Q: What surface of the target does the binder cover?

A: The target is riboflavin kinase. The binder, a nanobody, covers several strands, the loops around them and one hydrophobic face of a helix. All structures and outcomes here are computed, with each effect judged by how favorable the predicted interface looks, and nothing is measured.

Q: These are the sequences, numbered sequentially along each chain rather than by an antibody scheme.

Target: MAALSAVCQRSLQALQPPAKLAGTVVHGFGRGSAQLGFPTANLAINWAEQLDTLTDEERDVRRFVDENRTGIYAAWAQVASGADRGVYKVAMSVGWNPHFGDLERKTIEAWLLHDFEADFYDQRLKLVVVGYVRPELKFDSFDELIREIRADGDFCGAALDGHAAWPADAHFAAP

Starting nanobody: EVQLVESGGGLVQAGGSLRLSCVASGISYSPPFMAWYRQPPGNERDWVATIALGEYAYADSVKGRFTVSRDNAKNTLYLQMNSLEPEDTATYYCWDIRRDIWGQGTLVTVSS

Modelled complex:
């Protein structure tokens, strides 16, 4: 981190147990862009008011965001219904989206540390969320924001080496 | 083909508020990396704000007055603009950073 600035402190605070999640990605970006080094996928969240009307998977995701703080998490992920079904390292953002006069809702974005041959659509994404890395922050510039996002990926990539048993977990074997 | 369509611009008195919307059409909205820019009359586009993965950055000239947010269920990015000043007069554009796609713009005029 040469010239920047806002030094985010990163550590891996393990979830006990890790959270096992699955859901739909409507559009996953299979390649990194010039400003990011990573594919990304947005995990759909069903915000229905009564949890008992949700599917088991939708309910697990809702409980996760309801019970856990926003910020950056380290995880393993699989695009389970796609052509490339490998289990890859992920920096996962749980974000808070407040604005005036509208409902505030959390989002889940996964940055897969693997380049796919193409974008993917309407695919099943499975996650094993290993730990919490850092809280949400505000940044002073566009360049700073992008740089720190890349640093999240680098940190998660290194930290997950210590948690490499999870790709073999049964969660990734089931459809 | 993905298109971004801004709306909500108009004429407002100094001190007033407006909320701009940017709706993605054509495919599912990808929320991770979006920005607002503005182009004052006769000038180049200036960065206003960015939202990326729940993280925010704002230009100094708008901090405390403008807020970026989004509604993934509606594929919509918002820019809430409060305490508007004549210097905020510009055409406002949203930008999908990953796709490198810009909207057509929406004009905001702030009268003194």
């Amino acid at each position: 981190m040469a010239a920047l600035s806002a030094v985010c402190q990163r550590s891996l605070q393990a979830l006990q147990p890790p959270a096992k999640l699955a859901g739909t990605v409507v559009h996953g970006f299979g390649r990194g862009s010039a400003q990011l080094g990573f594919p990304t996928a947005n995990l759909a969240i069903n915000w229905a008011e009564q949890l008992d009307t949700l599917t088991d998977e939708e309910r697990d995701v809702r409980r996760f965001v309801d019970e856990n703080r926003t910020g950056i998490y380290a995880a393993w992920a699989q695009v389970a219904s796609g052509a490339d079904r490998g289990v890859y390292k992920v920096a996962m953002s749980v974000g808070w989206n407040p604005h005036f006069g509208d409902l505030e809702r959390k989002t889940i974005e996964a940055w897969l540390l693997h380049d796919f041959e193409a974008d993917f659509y309407d695919q099943r994404l499975k996650l094993v969320v290993v730990g919490y890395v850092r809280p949400e922050l505000k940044f002073d510039s566009f360049d700073e924001l992008i740089r720190e996002i890349r640093a999240d990926g680098d940190f998660c990539g290194a930290a997950l080496d210590g948690h490499a048993a999870w790709p073999a977990d049964a969660h990734f074997a089931a459809p | 083909e993905v298109q971004l369509v801004e709306s909500g611009g108009g004429l407002v008195q100094a001190g007033g508020s407006l909320r701009l919307s940017c709706v993605a059409s054509g495919i599912s909205y990808s929320p991770p990396f979006m920005a607002w820019y503005r182009q004052p009359p006769g000038n180049e586009r200036d960065w206003v704000a960015t939202i990326a993965l729940g993280e925010y950055a704002y230009a100094d000239s708008v901090k405390g007055r403008f807020t970026v947010s989004r509604d993934n269920a509606k594929n919509t990015l918002y820019l809430q603009m409060n305490s508007l000043e004549p210097e905020d007069t510009a055409t406002y554009y949203c930008w999908d950073i990953r796709r490198d796609i810009w909207g057509q713009g929406t004009l905001v005029t702030v009268s003194s």

What does L53F, in CDR2, do?

A: It ranks about the same as the start, which stays in place. The binder's Leu53 lies against the target's Glu109, Trp111 and Ile149. Phenylalanine keeps these and adds Thr40 and Ala110, so there seems to be room for a ring but no reward for it.

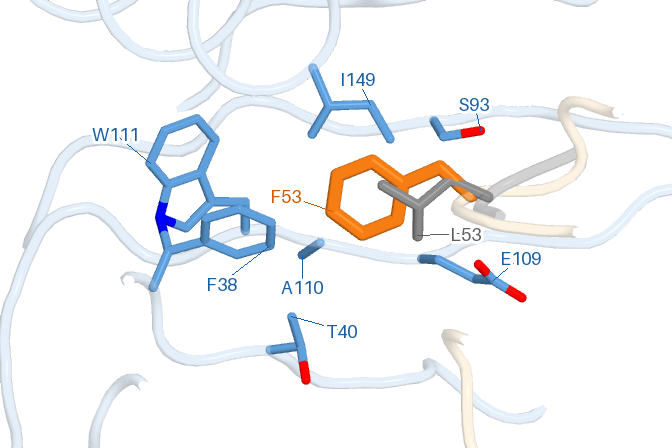
L53F near target Thr40, Glu109, Trp111 and Ile149, with the old side chain gray, the new one orange and target residues blue. Here and below, any dashes link polar atoms that lie close in one sampled model; the text follows the consensus of the predictions, so the two can differ.

Q: And S28N+L53G?

A: Predicted binding is weaker, with no reliable pose. Ser28 in CDR1 only grazes the target's Val26 and His27, while glycine at 53 removes a side chain that sits against Trp111 and Ile149. That loss is a plausible cause, but either mutation could be responsible.

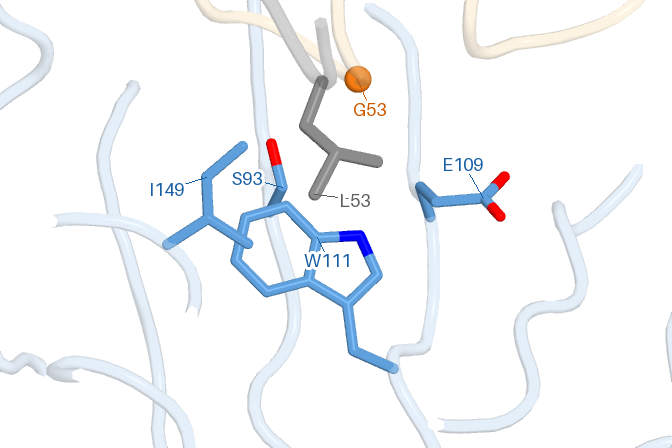
L53G with target Ser93, Glu109, Trp111 and Ile149.

Q: What about Y56N?

A: It ranks far worse, and its placement is uncertain. Tyr56 in CDR2 hydrogen bonds through its side chain to the backbone of target Trp96, and pairs its main chain with target Phe139. Asparagine is probably too short to reach Trp96.

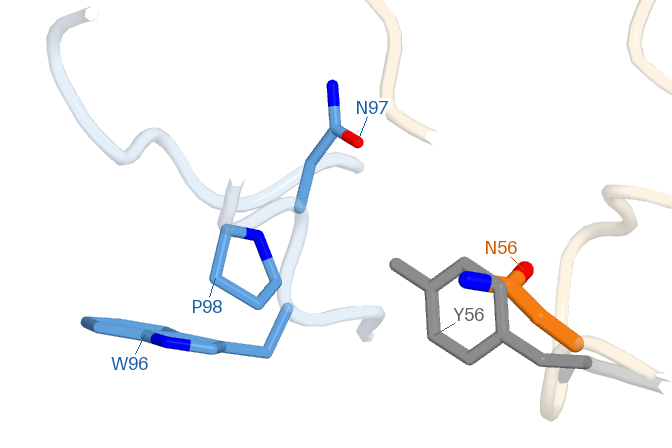
Y56N laid onto the earlier pose, with target Trp96, Asn97 and Pro98.

Q: How does S30K+L53F fare?

A: The pair is predicted to weaken binding greatly and gives no dependable pose. L53F alone is neutral, which points to the lysine or the combination. Ser30 in CDR1 has no consistent contact to lose, so the contacts leave the drop unexplained.

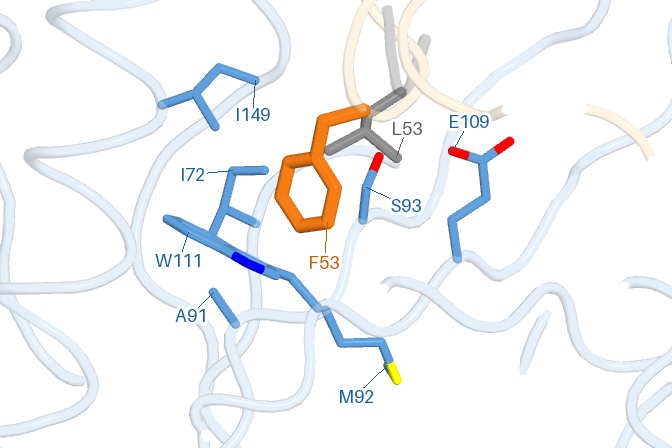
L53F with target Ile72, Ser93, Glu109, Trp111 and Ile149.

Q: What does S28K do?

A: It ranks worse, again without a settled pose. The binder's Ser28 only brushes target Val26 and His27. A long, charged side chain may fit poorly at this edge, though no contact shows why.

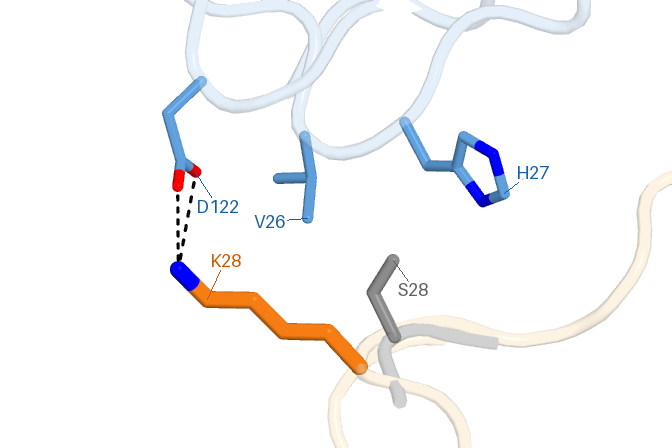
S28K with target Val26, His27 and Asp122.

Q: And G54N?

A: Predicted binding is stronger, and this becomes the best design so far. Gly54 in CDR2 hardly meets the target. Asparagine hydrogen bonds to the side chains and backbones of target Ser93 and Thr107, and rests on Val94 and Gly95. Its amide can both donate and accept hydrogen bonds, which likely suits these hydroxyl-bearing strands and outweighs the loss of binder Leu53's backbone bond to Ser93.

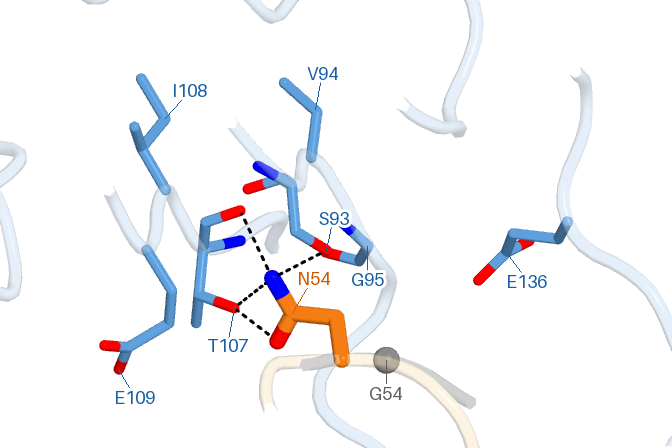
G54N with target Ser93, Val94, Gly95 and Thr107.

Q: With Asn54 in place, what does S28Y+A52W do?

A: This mutant ranks far worse and cannot be placed with confidence. In the best design so far, Ser28 touches target Tyr121, and Ala52 in CDR2 sits against Leu145 of the target helix. Either large ring could crowd its site, and their effects cannot be separated.

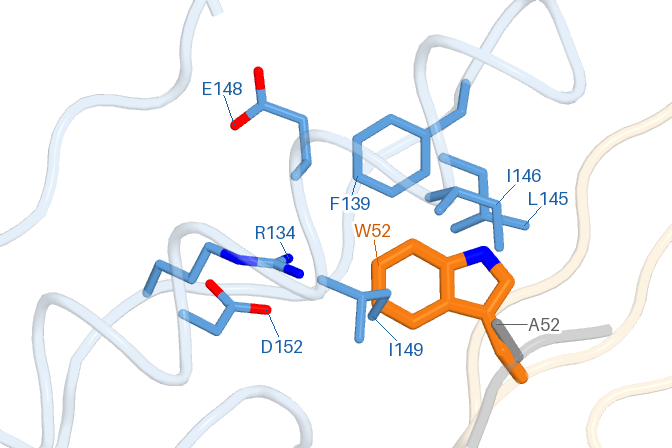
A52W laid onto the earlier pose, with target Phe139, Leu145, Ile146 and Ile149.

Q: What about I97S, in CDR3?

A: Predicted binding is essentially unchanged, and the mutation is not kept. The binder's Ile97 leans on target Phe142, whereas serine only skims Ser33 and Gln35. That hydrophobic contact appears dispensable, perhaps because binder Trp47, Thr50 and Trp95 also cover Phe142.

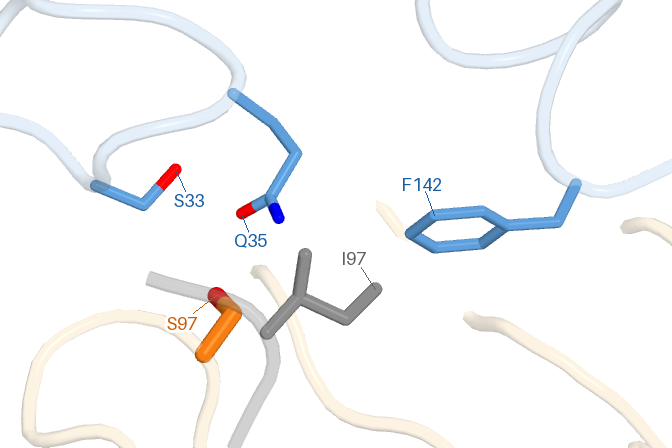
I97S with target Ser33, Gln35 and Phe142.

Q: How does Y56I compare?

A: It is predicted to weaken binding sharply, leaving no trustworthy pose. Isoleucine cannot make the side-chain hydrogen bond from binder Tyr56 to the backbone of target Trp96. With asparagine also ranking far worse, the position seems to need tyrosine's long ring and the hydroxyl at its tip.

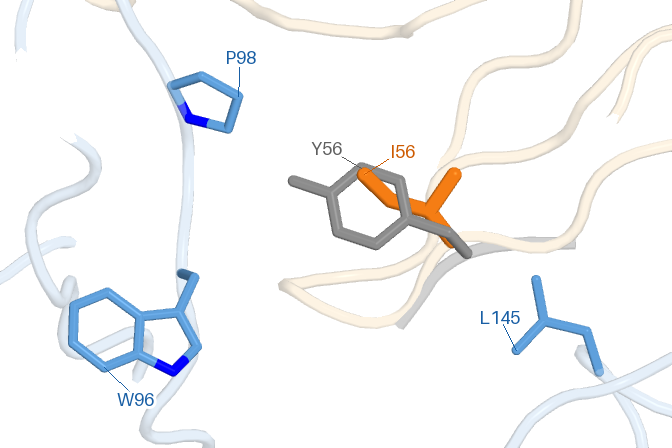
Y56I with target Trp96, Pro98 and Leu145.

Q: And A52M+R99E?

A: The ranking holds level, so neither is carried forward. Methionine extends binder position 52 from target Leu145 to Leu36, Phe142, Ile146 and Ile149. In CDR3, Arg99 is only just in reach of target Phe29, while glutamate forms a salt bridge with Arg31. Both look chemically sensible, yet together the added contacts bring no predicted gain.

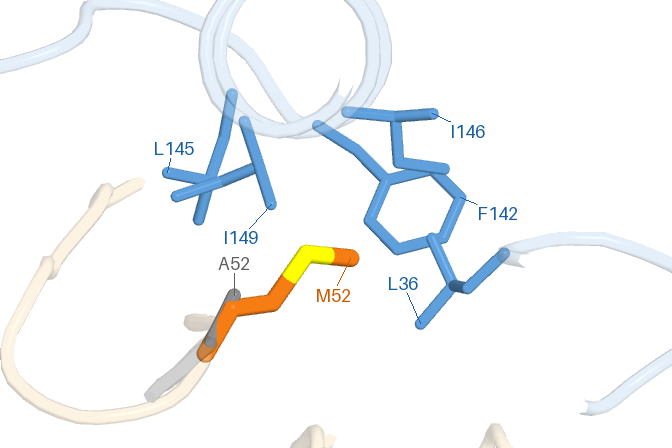
A52M with target Leu36, Phe142, Leu145, Ile146 and Ile149.

Q: What happens with Y29Q+A57M?

A: Predicted binding is much weaker, and the pose is uncertain. Tyr29 in CDR1 lies on target His27 and Phe29, and Ala57 in CDR2 tucks against target Phe139 and Leu145. Losing the ring, overfilling the alanine's space, or both could explain it.

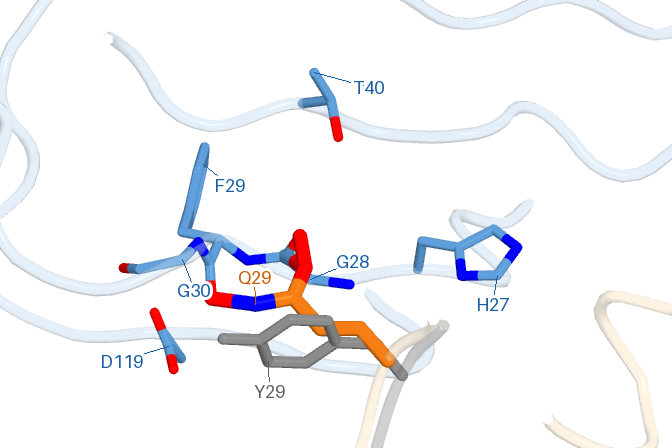
Y29Q with target His27, Gly28, Phe29 and Gly30.

Q: What does P32G+E55Q do?

A: It ranks far better and is now the best design so far. In CDR2, Glu55's salt bridge with target Arg134 becomes a hydrogen bond from glutamine, which also bonds to the backbone of Leu137 and stays against Phe139, Leu145 and Ile149. A neutral amide may be easier to bury among those hydrophobic residues. In CDR1, glycine gives up most of Pro32's contact with target Thr40 but may let the loop relax, as binder Phe33 now reaches target Trp111. Neither mutation appears alone, so the credit stays with the pair.

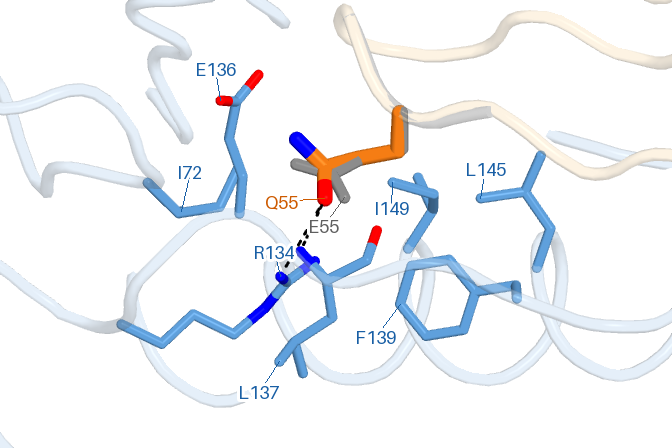
E55Q with target Arg134, Leu137, Phe139, Leu145 and Ile149.

Q: Building on that, what about P31L+R98Q?

A: These are predicted to strengthen binding, and both join the best design so far. Binder position 31 makes no lasting contact as proline or leucine, so any effect there is probably through loop shape. In CDR3, Gln98 keeps Arg98's hydrogen bonds to target Ser33 and the Phe38 backbone, loses contact with Pro39 and adds a bond to the Leu36 backbone. The shorter amide may match this loop better, though its share of the gain is unknown. Framework Asn72 and Asn75 also gain contact with target Asn42 and His27, respectively.

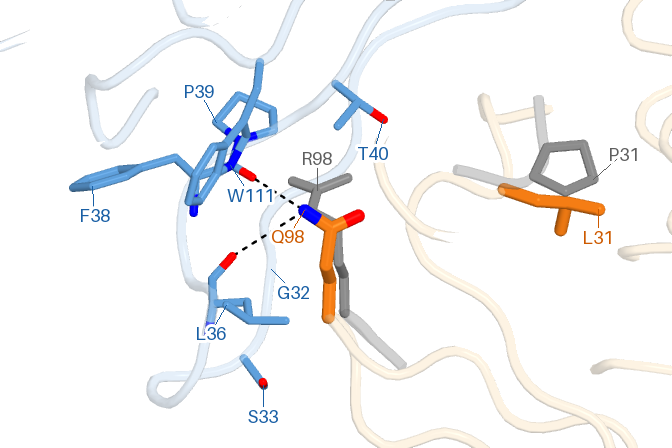
R98Q and P31L with target Ser33, Leu36, Phe38 and Pro39.

Q: And A57N?

A: The mutant ranks far worse. Asparagine keeps Ala57's contacts with target Phe139 and Leu145 and even adds a hydrogen bond to the Phe139 backbone. However, binder Gln55 loses its bond to target Leu137 and its packing against Phe139 and Leu145. The larger, polar side chain seems to displace its neighbor, and new hydrogen bonds elsewhere do not compensate.

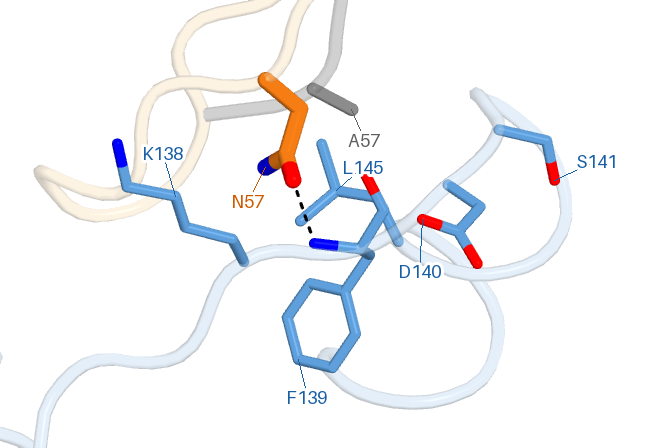
A57N with target Lys138, Phe139, Asp140 and Leu145.

Q: What does F33I do?

A: Predicted binding is weaker. Phe33 in CDR1 spans target Leu36, Thr40, Trp111 and Ile149, but isoleucine reaches only the first two. Binder Leu53 also loses contact with target Ile72 and Ser93, suggesting that the ring both fills this patch and supports CDR2.

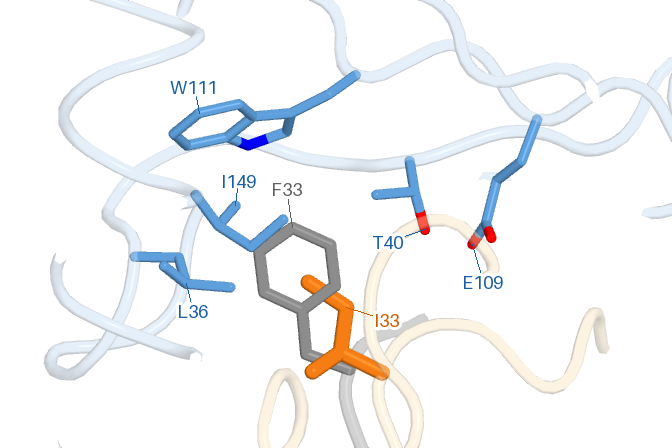
F33I with target Leu36, Thr40, Trp111 and Ile149.

Q: How about F33I+A57G?

A: It also ranks worse than the best design so far. The binder's Ile33 retains only target Leu36, Gly57 scarcely reaches Phe139 and Leu145, and binder Ala52 and Gln55 both come off Leu145. Packing on the helix looks looser, but F33I alone already ranks worse, so the glycine's cost is unclear.

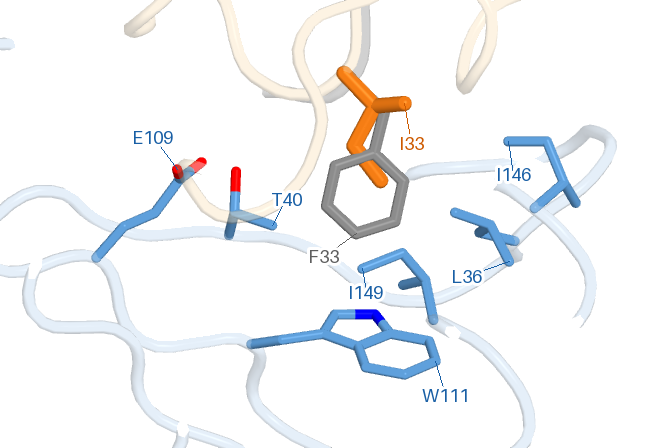
F33I with target Leu36, Thr40, Trp111 and Ile149.

Q: Which design is best overall?

A: The one carrying P31L+P32G+G54N+E55Q+R98Q. It ranks far better than the start, and its interface is predicted with confidence.

Its sequence: EVQLVESGGGLVQAGGSLRLSCVASGISYSLGFMAWYRQPPGNERDWVATIALNQYAYADSVKGRFTVSRDNAKNTLYLQMNSLEPEDTATYYCWDIQRDIWGQGTLVTVSS

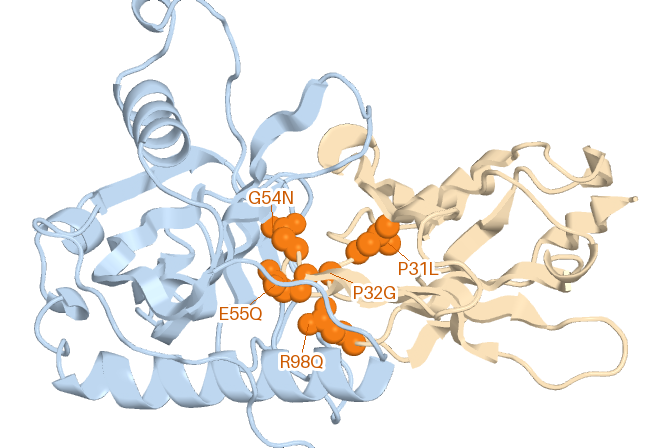
The final complex, with the target pale blue, the binder pale orange and side chains that differ from the start as orange spheres.

Q: What does this target want from a binder?

A: The predictions favor hydrophobic cover for the target's Phe139, Phe142, Leu145, Ile149 and Trp111, with hydrogen bonds around it. On the binder, that means an aromatic ring at 33, leucine or phenylalanine at 53, and a small alanine at 57. Tyrosine at 56 reaches the backbone of target Trp96, and asparagine at 54 pairs with target Ser93 and Thr107. Glutamines at 55, facing target Arg134 and Leu137, and at 98, facing the loop from Ser33 to Phe38, are favored too, though each arrives together with a proline replacement in CDR1.

The predictions disfavor shortening binder Tyr56 or Phe33, putting asparagine at 57, and placing lysine at 28 or probably 30. Binder positions 52, 97 and 99 tolerate some change without a gain. Extra contacts alone do not ensure stronger predicted binding, especially when a new side chain costs its neighbors their own.